# Fitting a helical minibinder to a glyoxalase surface

A binder at this site on an Actinomycetes glyoxalase has to cover an uneven mixture of chemistry. Loops present phenylalanines, methionines and prolines alongside acidic and polar groups, and burying the greasy parts risks cutting the polar ones off from water. The binder is a 90-residue miniprotein that meets this surface with its helices 2 and 4.

Target sequence: MPAPQFSPYISFPGNAAEAFAYYAEIFGGELELSKYDDFPDMSGFPFTPPPGSVAHAQLHGGLVTLAGGDGMAMEGQALPGLESDVYSYLIGLDTVEQAEALIEAMTSSGAEVAMPFELAPWGDHYGQVKDRYGVLWALVVGGSGPEGAPGQEA

Starting binder: GNPEVEREAERILAEAKDDGKDVDEVVKKAMELVDKIYGNGIPLSKYQLRLLLRILQELIKKLEKIGTKRAKHQIILLRKVIEFINFQHN

Folding the sequences together gives this model.
């Protein structure tokens, strides 16, 4: 039997197409994306999706696995933004240089540093960036700092 | 809750479970019911909400067994309807 599959699923407030194109550029991998405009038969569907809105998207094979699309709401009802006080996503990377490159790519494209990426008391490099859509990404490189390890100075 | 909506939902659920019913016809009925409820602001009891979600889940299960390109598109649309419903009752 195949192993269980897990992916975060994000419901965007109307900008999923732009967001997934951006994530494909930043994280790599393969993007599969279906807009409501692409469906041949929408008869009976009780909503009129805005032009360009995304019914379903999947990004896989790069640094992250991610799925989602645009949420739907009643006329005049606002969709929630993506910021969360509770959830973030953690990416474990092989090297500090990889993490620094990813952070630079994100901050040069609208992300804000939420926690500076630096050696933590527990010996990993750790930091957090909030991307231009409000999604919080934590980045960790395990066992990565000579300054935090006993006996590194000689 | 609305007893007419409940009776209609029970009829549609029975059809969704009936392997002899044309799944496209039942999907159409389910979508019309969703439009009637939310387009007219009809309040739902917990039981009625469960019936509505159950209909959509049964239809997705049938469409997964069919597995055509059209069935896969219908599954995506039904999942978006479920997502919408959950958002309304959050």
């Amino acid at each position: 039997m195949p192993a269980p599959q897990f992916s975060p699923y994000i419901s965007f407030p109307g900008n999923a197409a732009e967001a997934f194109a951006y994530y494909a550029e930043i994280f790599g991998g393969e993007l599969e994306l279906s807009k409501y405009d692409d469906f041949p038969d929408m008869s009976g569907f009780p909503f009129t999706p805005p032009p360009g809105s995304v019914a379903h998207a999947q990004l896989h094979g790069g640094l992250v696995t991610l799925a989602g699309g645009d949420g739907m709401a009643m006329e005049g009802q606002a969709l929630p933004g993506l910021e969360s006080d509770v959830y973030s996503y953690l990416i474990g990377l092989d090297t500090v240089e990889q993490a620094e490159a990813l952070i630079e790519a994100m901050t040069s494209s609208g992300a804000e540093v939420a926690m500076p990426f630096e050696l933590a008391p527990w010996g990993d490099h750790y930091g957090q960036v909030k991307d231009r859509y409000g999604v919080l990404w934590a980045l960790v490189v395990g066992g990565s700092g000579p300054e935090g390890a006993p006996g590194q100075e000689a | 809750g609305n007893p007419e909506v409940e009776r209609e939902a029970e009829r549609i659920l029975a059809e969704a479970k009936d392997d002899g019913k044309d799944v496209d016809e039942v999907v159409k009925k389910a979508m019309e019911l969703v439009d009637k409820i939310y387009g007219n602001g009809i309040p739902l009891s917990k039981y009625q909400l469960r019936l509505l979600l159950r209909i959509l889940q049964e239809l997705i299960k049938k469409l997964e067994k069919i597995g055509t390109k059209r069935a896969k598109h219908q599954i995506i649309l039904l999942r978006k309807v479920i997502e919408f419903i959950n958002f309304q009752h959050n």

Every effect reported here rests on how a computer model rates a predicted interface, so neither structures nor outcomes are measured. Each mutant is made from and compared with the reference, meaning the best design so far. Edits always refer to binder positions.

## Helix 4 along the target's loops and strands

F84L is predicted to bind worse than the starting design. Near the end of helix 4, Phe84 rests against the target's Phe47, Met72, Ala73 and Met74, whereas leucine reaches only the two methionines. The binder's Leu78 gains contact with target Phe45, but the broad ring seems better suited to spanning the two loops. Phe84 stays.

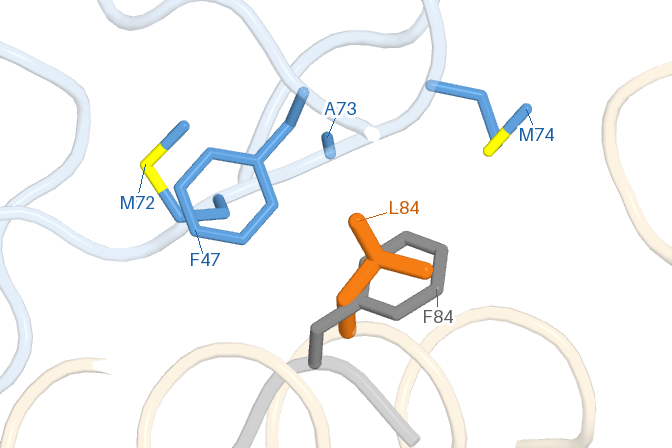
F84L among target Phe47, Met72, Ala73 and Met74, with the old side chain in gray, the new one in orange and target residues in blue. The close-ups each come from a single predicted structure, whose polar contacts are dashed; the text follows the consensus of the predictions, so the two can differ.

E83H leaves predicted binding about the same. Glu83 hydrogen-bonds to Ser11 on a target strand, while histidine finds no lasting partner. A new bond from the binder's Lys80 to the backbone of target Ala55 may offset the loss. With no gain, the reference is unchanged.

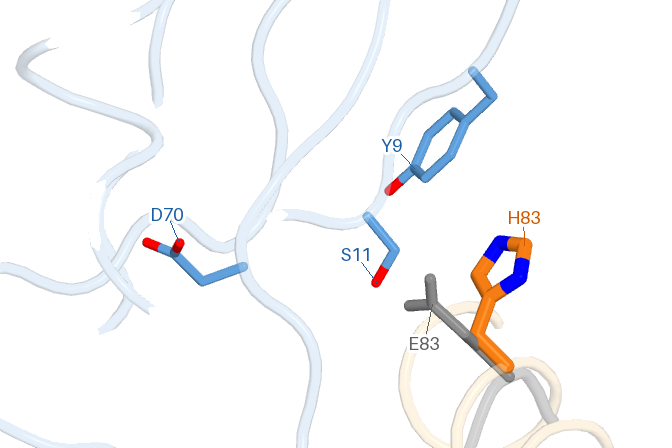
E83H beside target Tyr9, Ser11 and Asp70.

I76T is predicted to destabilize the complex. Ile76 lies against the target's loop residue Phe39 and strand residues Ala55 and His56, and threonine keeps only Phe39. Contacts shift elsewhere too, including new hydrogen bonds from the binder's Lys80, but the smaller, more polar side chain probably leaves this recess underfilled.

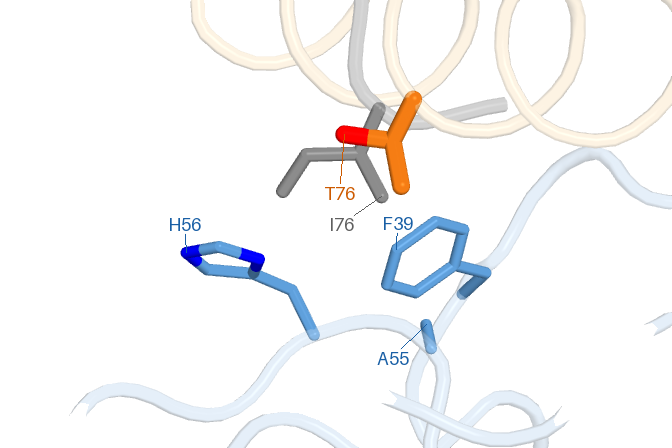
I76T with target Phe39, Ala55 and His56.

With L77F, the design is predicted to bind far worse. Leu77 sits within a hydrophobic cluster formed by the target's Tyr36, Phe39, Met42 and Phe45. The mutant cannot be placed reliably on the target, so its contacts are unknown. A likely explanation is that a rigid ring is too large for the space leucine fills.

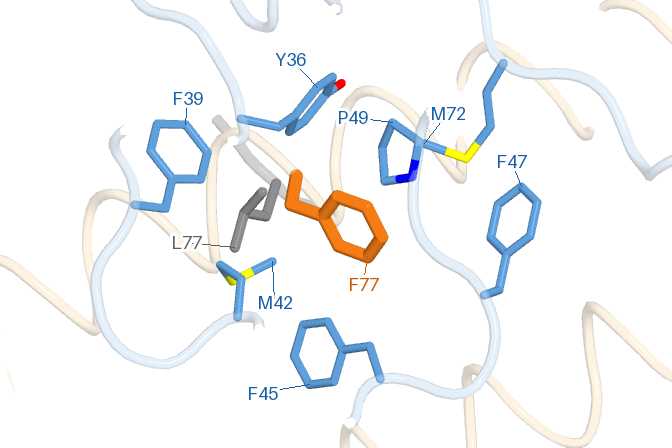
L77F and surrounding target residues, including Tyr36, Phe39, Met42 and Phe45.

The K80M mutant is predicted to bind worse. Lys80 lays its chain against target Tyr36 and donates a hydrogen bond to the backbone of target Asp70. Methionine keeps Tyr36 and adds the target's Phe47 and Met72, but it has no donor. The extra hydrophobic contact apparently does not repay the lost bond.

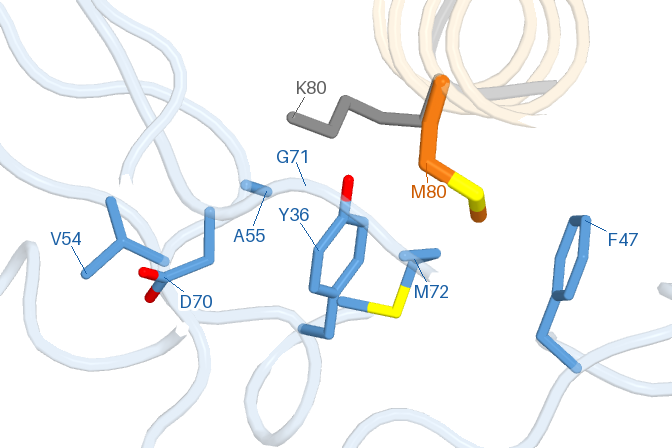
K80M near target Tyr36, Phe47, Asp70 and Met72.

E83N is predicted to destabilize the complex. As with histidine, the bond to target Ser11 disappears and the binder's Lys80 gains one to the backbone of target Ala55. Since histidine is tolerated with the same changes, the contacts do not explain why asparagine fares worse.

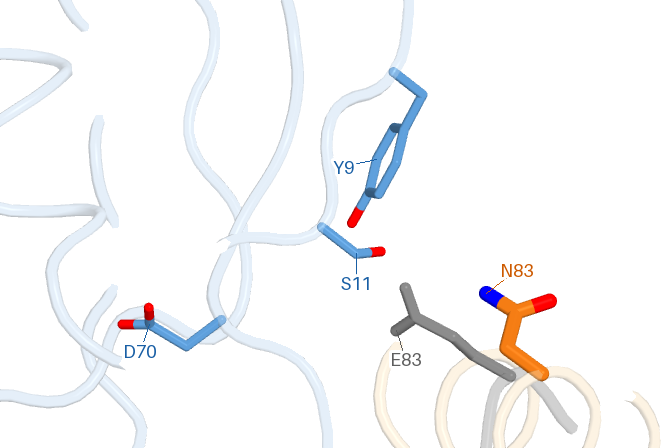
E83N beside target Tyr9, Ser11 and Asp70.

K80Y is predicted to destabilize the complex severely. No dependable bound arrangement emerges for this mutant. Tyrosine can donate a hydrogen bond, but its bulky ring probably cannot follow lysine's path past target Tyr36 to the Asp70 backbone.

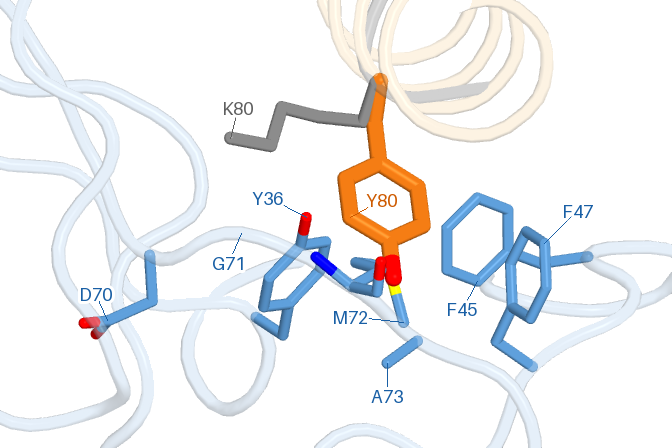
K80Y laid onto the earlier design's pose, with target residues including Tyr36, Phe45, Phe47 and Asp70.

Q88I, at the tip of helix 4, is predicted to bind worse. The binder's Gln88 forms a hydrogen bond with target Gln77, which isoleucine only grazes. An amide partner appears to suit this polar loop residue better than a branched hydrocarbon does.

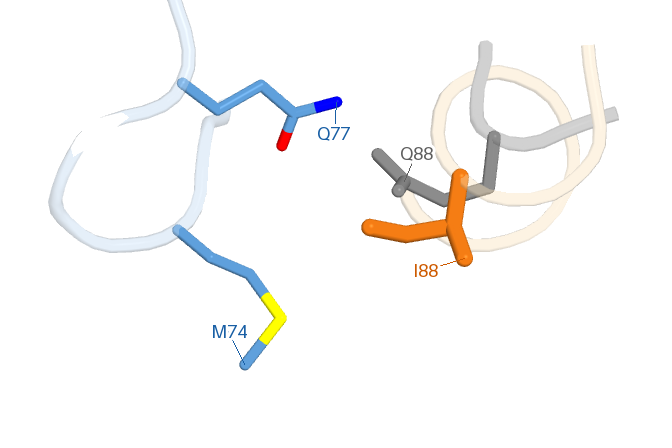
Q88I with target Met74 and Gln77.

For K80L, predicted binding is far worse. The modelled placement is too uncertain to yield contacts. Like methionine, leucine cannot replace lysine's bond to the target's Asp70 backbone, and its branching may additionally hinder the fit beside target Tyr36. The starting design remains the reference.

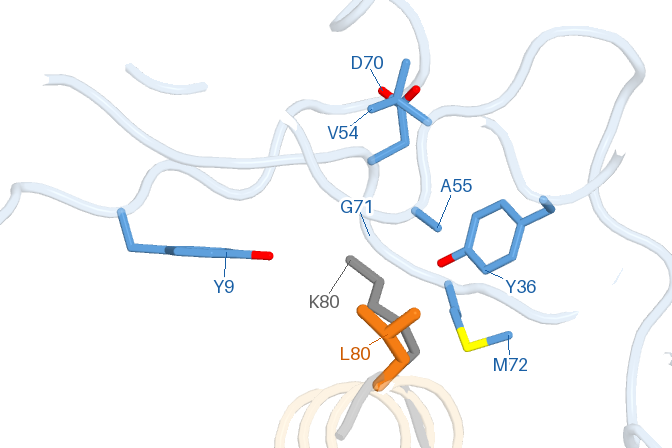
K80L among target residues including Tyr9, Tyr36, Ala55 and Asp70.

## Both helices around the target's Tyr36 to Phe47 stretch

M31F is predicted to bind better, and it becomes the reference. On helix 2, Met31 lies against the target loop at Gly44, Phe45 and Pro46. Phenylalanine keeps the same partners, and the binder's Val34 now also meets Pro46. A flat ring plausibly covers a surface of glycine, phenylalanine and proline more fully than a flexible thioether does.

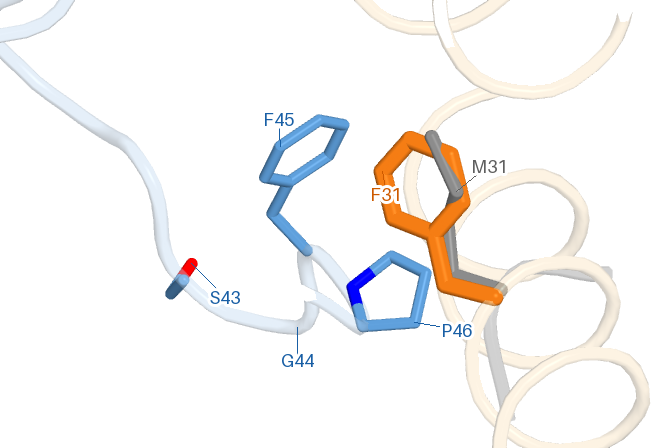
M31F against target Ser43, Gly44, Phe45 and Pro46.

K80W, made with Phe31 in place, is predicted to destabilize the complex greatly. Tryptophan hydrogen-bonds to target Tyr36 and contacts Tyr36, Phe45, Gly71 and Met72, but lysine's bond to the Asp70 backbone is gone. The binder's Val34, Glu83 and Phe84 also lose their respective contacts with target Pro46, Ser11 and Met72. The large ring seems to make room for itself at the expense of the wider interface.

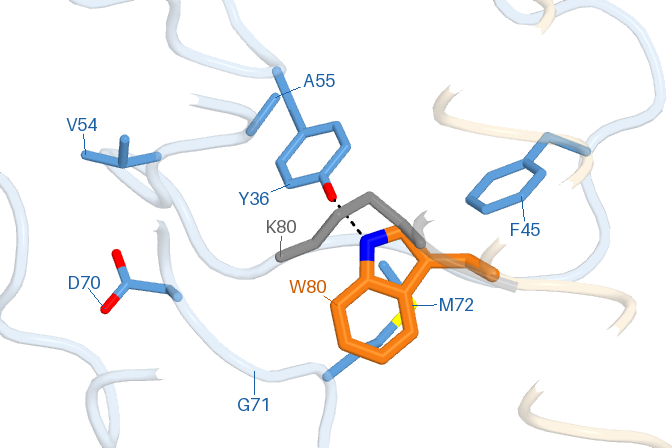
K80W with target residues including Tyr36, Phe45, Asp70, Gly71 and Met72.

Q74K is predicted to stabilize the complex. The binder's Gln74, on helix 4, has no persistent target contact, whereas lysine forms a salt bridge with target Asp41. The binder's Lys28 also comes against target Ser43. The added reach and positive charge probably put an idle position to use, and the reference now carries M31F+Q74K.

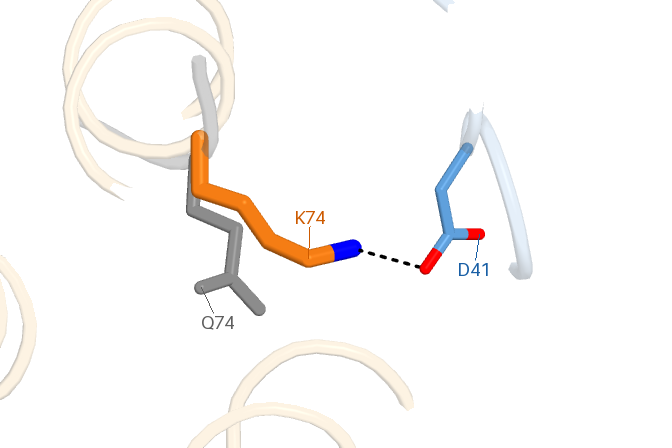
Q74K beside target Asp41.

The L77Y mutant is predicted to bind far worse. Tyrosine retains leucine's target partners, Tyr36, Phe39, Met42 and Phe45, and adds a hydrogen bond to the Tyr36 backbone. However, the binder's Lys74 trades its Asp41 salt bridge for contact with target Met42, and its Phe84 loses target Met72. Together with L77F, this suggests that an aromatic ring crowds the pocket.

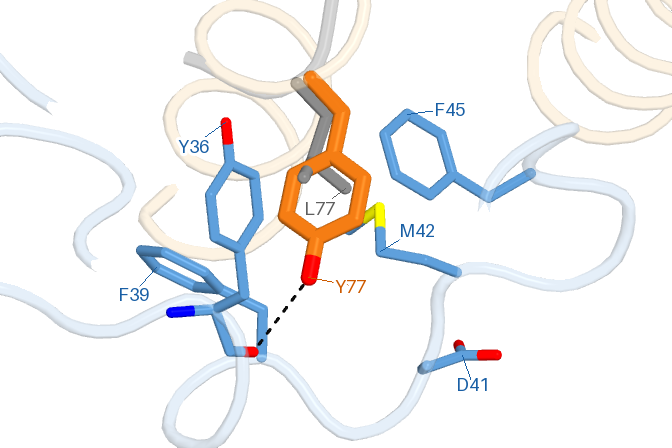
L77Y among target Tyr36, Phe39, Asp41, Met42 and Phe45.

Y38Q is predicted to destabilize the complex. Tyr38 on binder helix 2 leans on target Met74, while glutamine instead hydrogen-bonds to the backbone of target Pro46. The contact between binder Lys28 and target Ser43 also lapses. Aromatic rings pair well with methionine, and a hydrogen bond that competes with water may be a poor exchange.

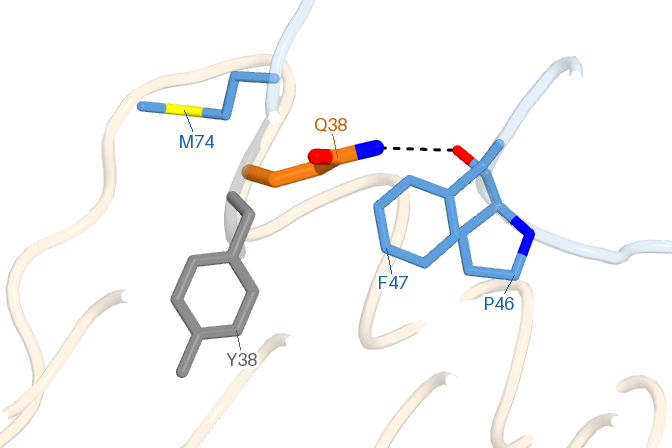
Y38Q with target Pro46, Phe47 and Met74.

With H73E, the design is predicted to bind better. His73 on helix 4 touches target Phe39 and Pro40, and glutamate keeps only Phe39. The binder's Arg70 leaves its salt bridge with target Asp41 to rest on Pro40, its Lys80 gains a hydrogen bond to target Tyr9, and its Phe84 loses target Met72.

These mixed changes offer no clear cause. One possibility is that glutamate steadies the helix by pairing with the binder's nearby positive charges. The reference becomes M31F+H73E+Q74K.

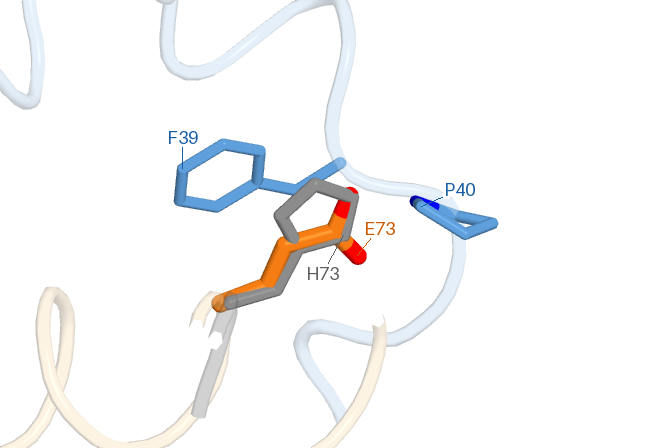
H73E beside target Phe39 and Pro40.

## Toward the two ends of helix 4

F84P is predicted to destabilize the complex sharply. In this reference, Phe84 contacts target Phe47, Ala73 and Met74, while proline meets Phe47, Met72 and Ala73. Among other shifts, the bond from binder Gln88 to target Gln77 disappears. Proline removes the aromatic ring, as leucine does, and also lacks the backbone NH that a helix uses, so it probably distorts the last turns.

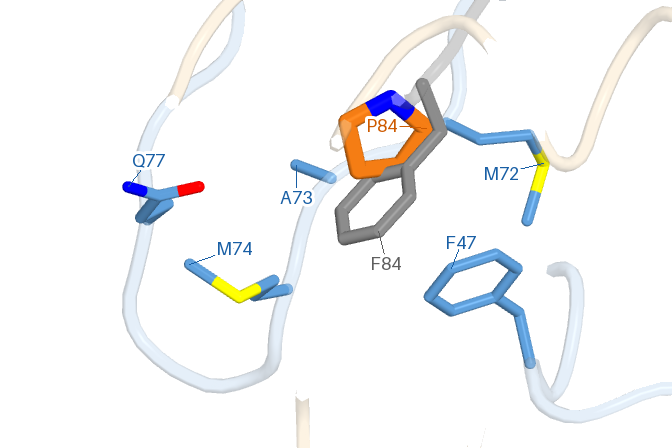
F84P among target Phe47, Met72, Ala73, Met74 and Gln77.

K74L is predicted to bind worse. Leucine gives up the salt bridge to target Asp41 and makes no consistent contact in its place. The binder's Arg70 moves from target Pro40 back to Asp41, and its Lys80 loses the bond to target Tyr9. Arginine apparently cannot make up for these losses, and the advantage of lysine over both glutamine and leucine points to the value of charge here.

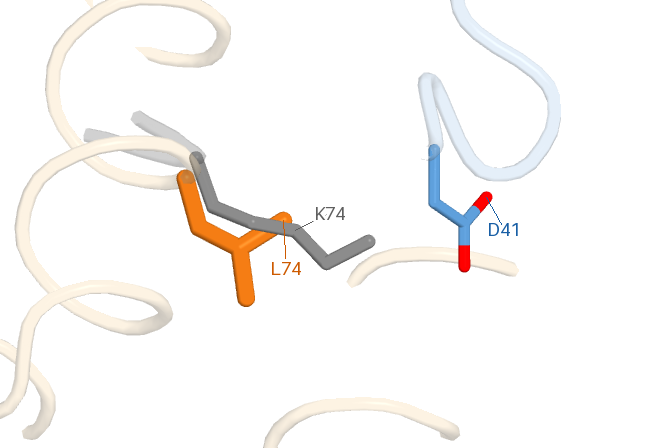
K74L beside target Asp41.

E83N, now made on M31F+H73E+Q74K, is predicted to bind about as well as the reference and is not kept. Again the bond to target Ser11 is lost, and the binder's Lys80 gains one to the target's Ala55 backbone. The same edit is unfavorable in the starting design, so its cost seems to depend on the rest of the interface.

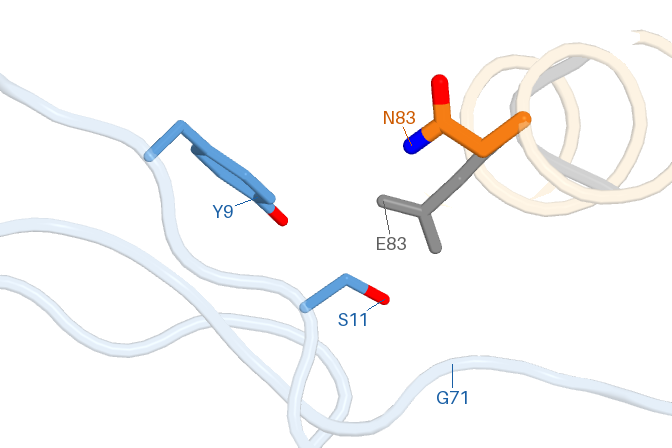
E83N with target Tyr9, Ser11 and Gly71.

## The whole interface

The best design overall is M31F+H73E+Q74K. It is predicted to bind far better than the start, and its interface is modelled with confidence.

Final binder: GNPEVEREAERILAEAKDDGKDVDEVVKKAFELVDKIYGNGIPLSKYQLRLLLRILQELIKKLEKIGTKRAKEKIILLRKVIEFINFQHN

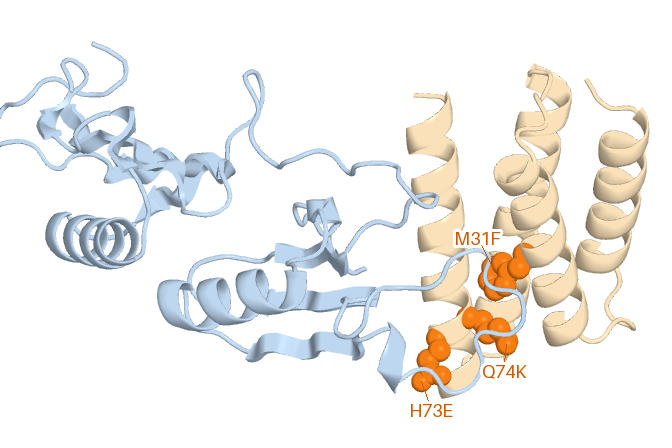
The whole final complex, with the target in pale blue, the binder in pale orange and the side chains changed by M31F+H73E+Q74K as orange spheres.

The predictions favor a helix 4 whose hydrophobic side chains match the size of each site. Ile76 fills the space by target Phe39, Ala55 and His56, Leu77 fits the cluster around target Met42 and Phe45, and Phe84 links target Phe47 to the Met74 loop. Among them, position 80 does best with lysine, a slender donor that reaches the target's Asp70 backbone and Tyr9. On helix 2, aromatic rings are preferred, both at position 31 over the target's Gly44 to Pro46 segment and at position 38.

Around this core, the predictions favor a positive charge at binder position 74 for target Asp41, glutamate over histidine at 73, and a hydrogen-bonding glutamine at 88. Position 83 is more forgiving, although neither replacement improves on glutamate. The changes most clearly to avoid are aromatic rings at 77, rings or a branched hydrocarbon at 80, and proline at 84, with a smaller predicted penalty for shrinking 76 or 84. At 77 and 80, a side chain that touches more of the target or adds a hydrogen bond can still be predicted to bind worse than one that simply fits.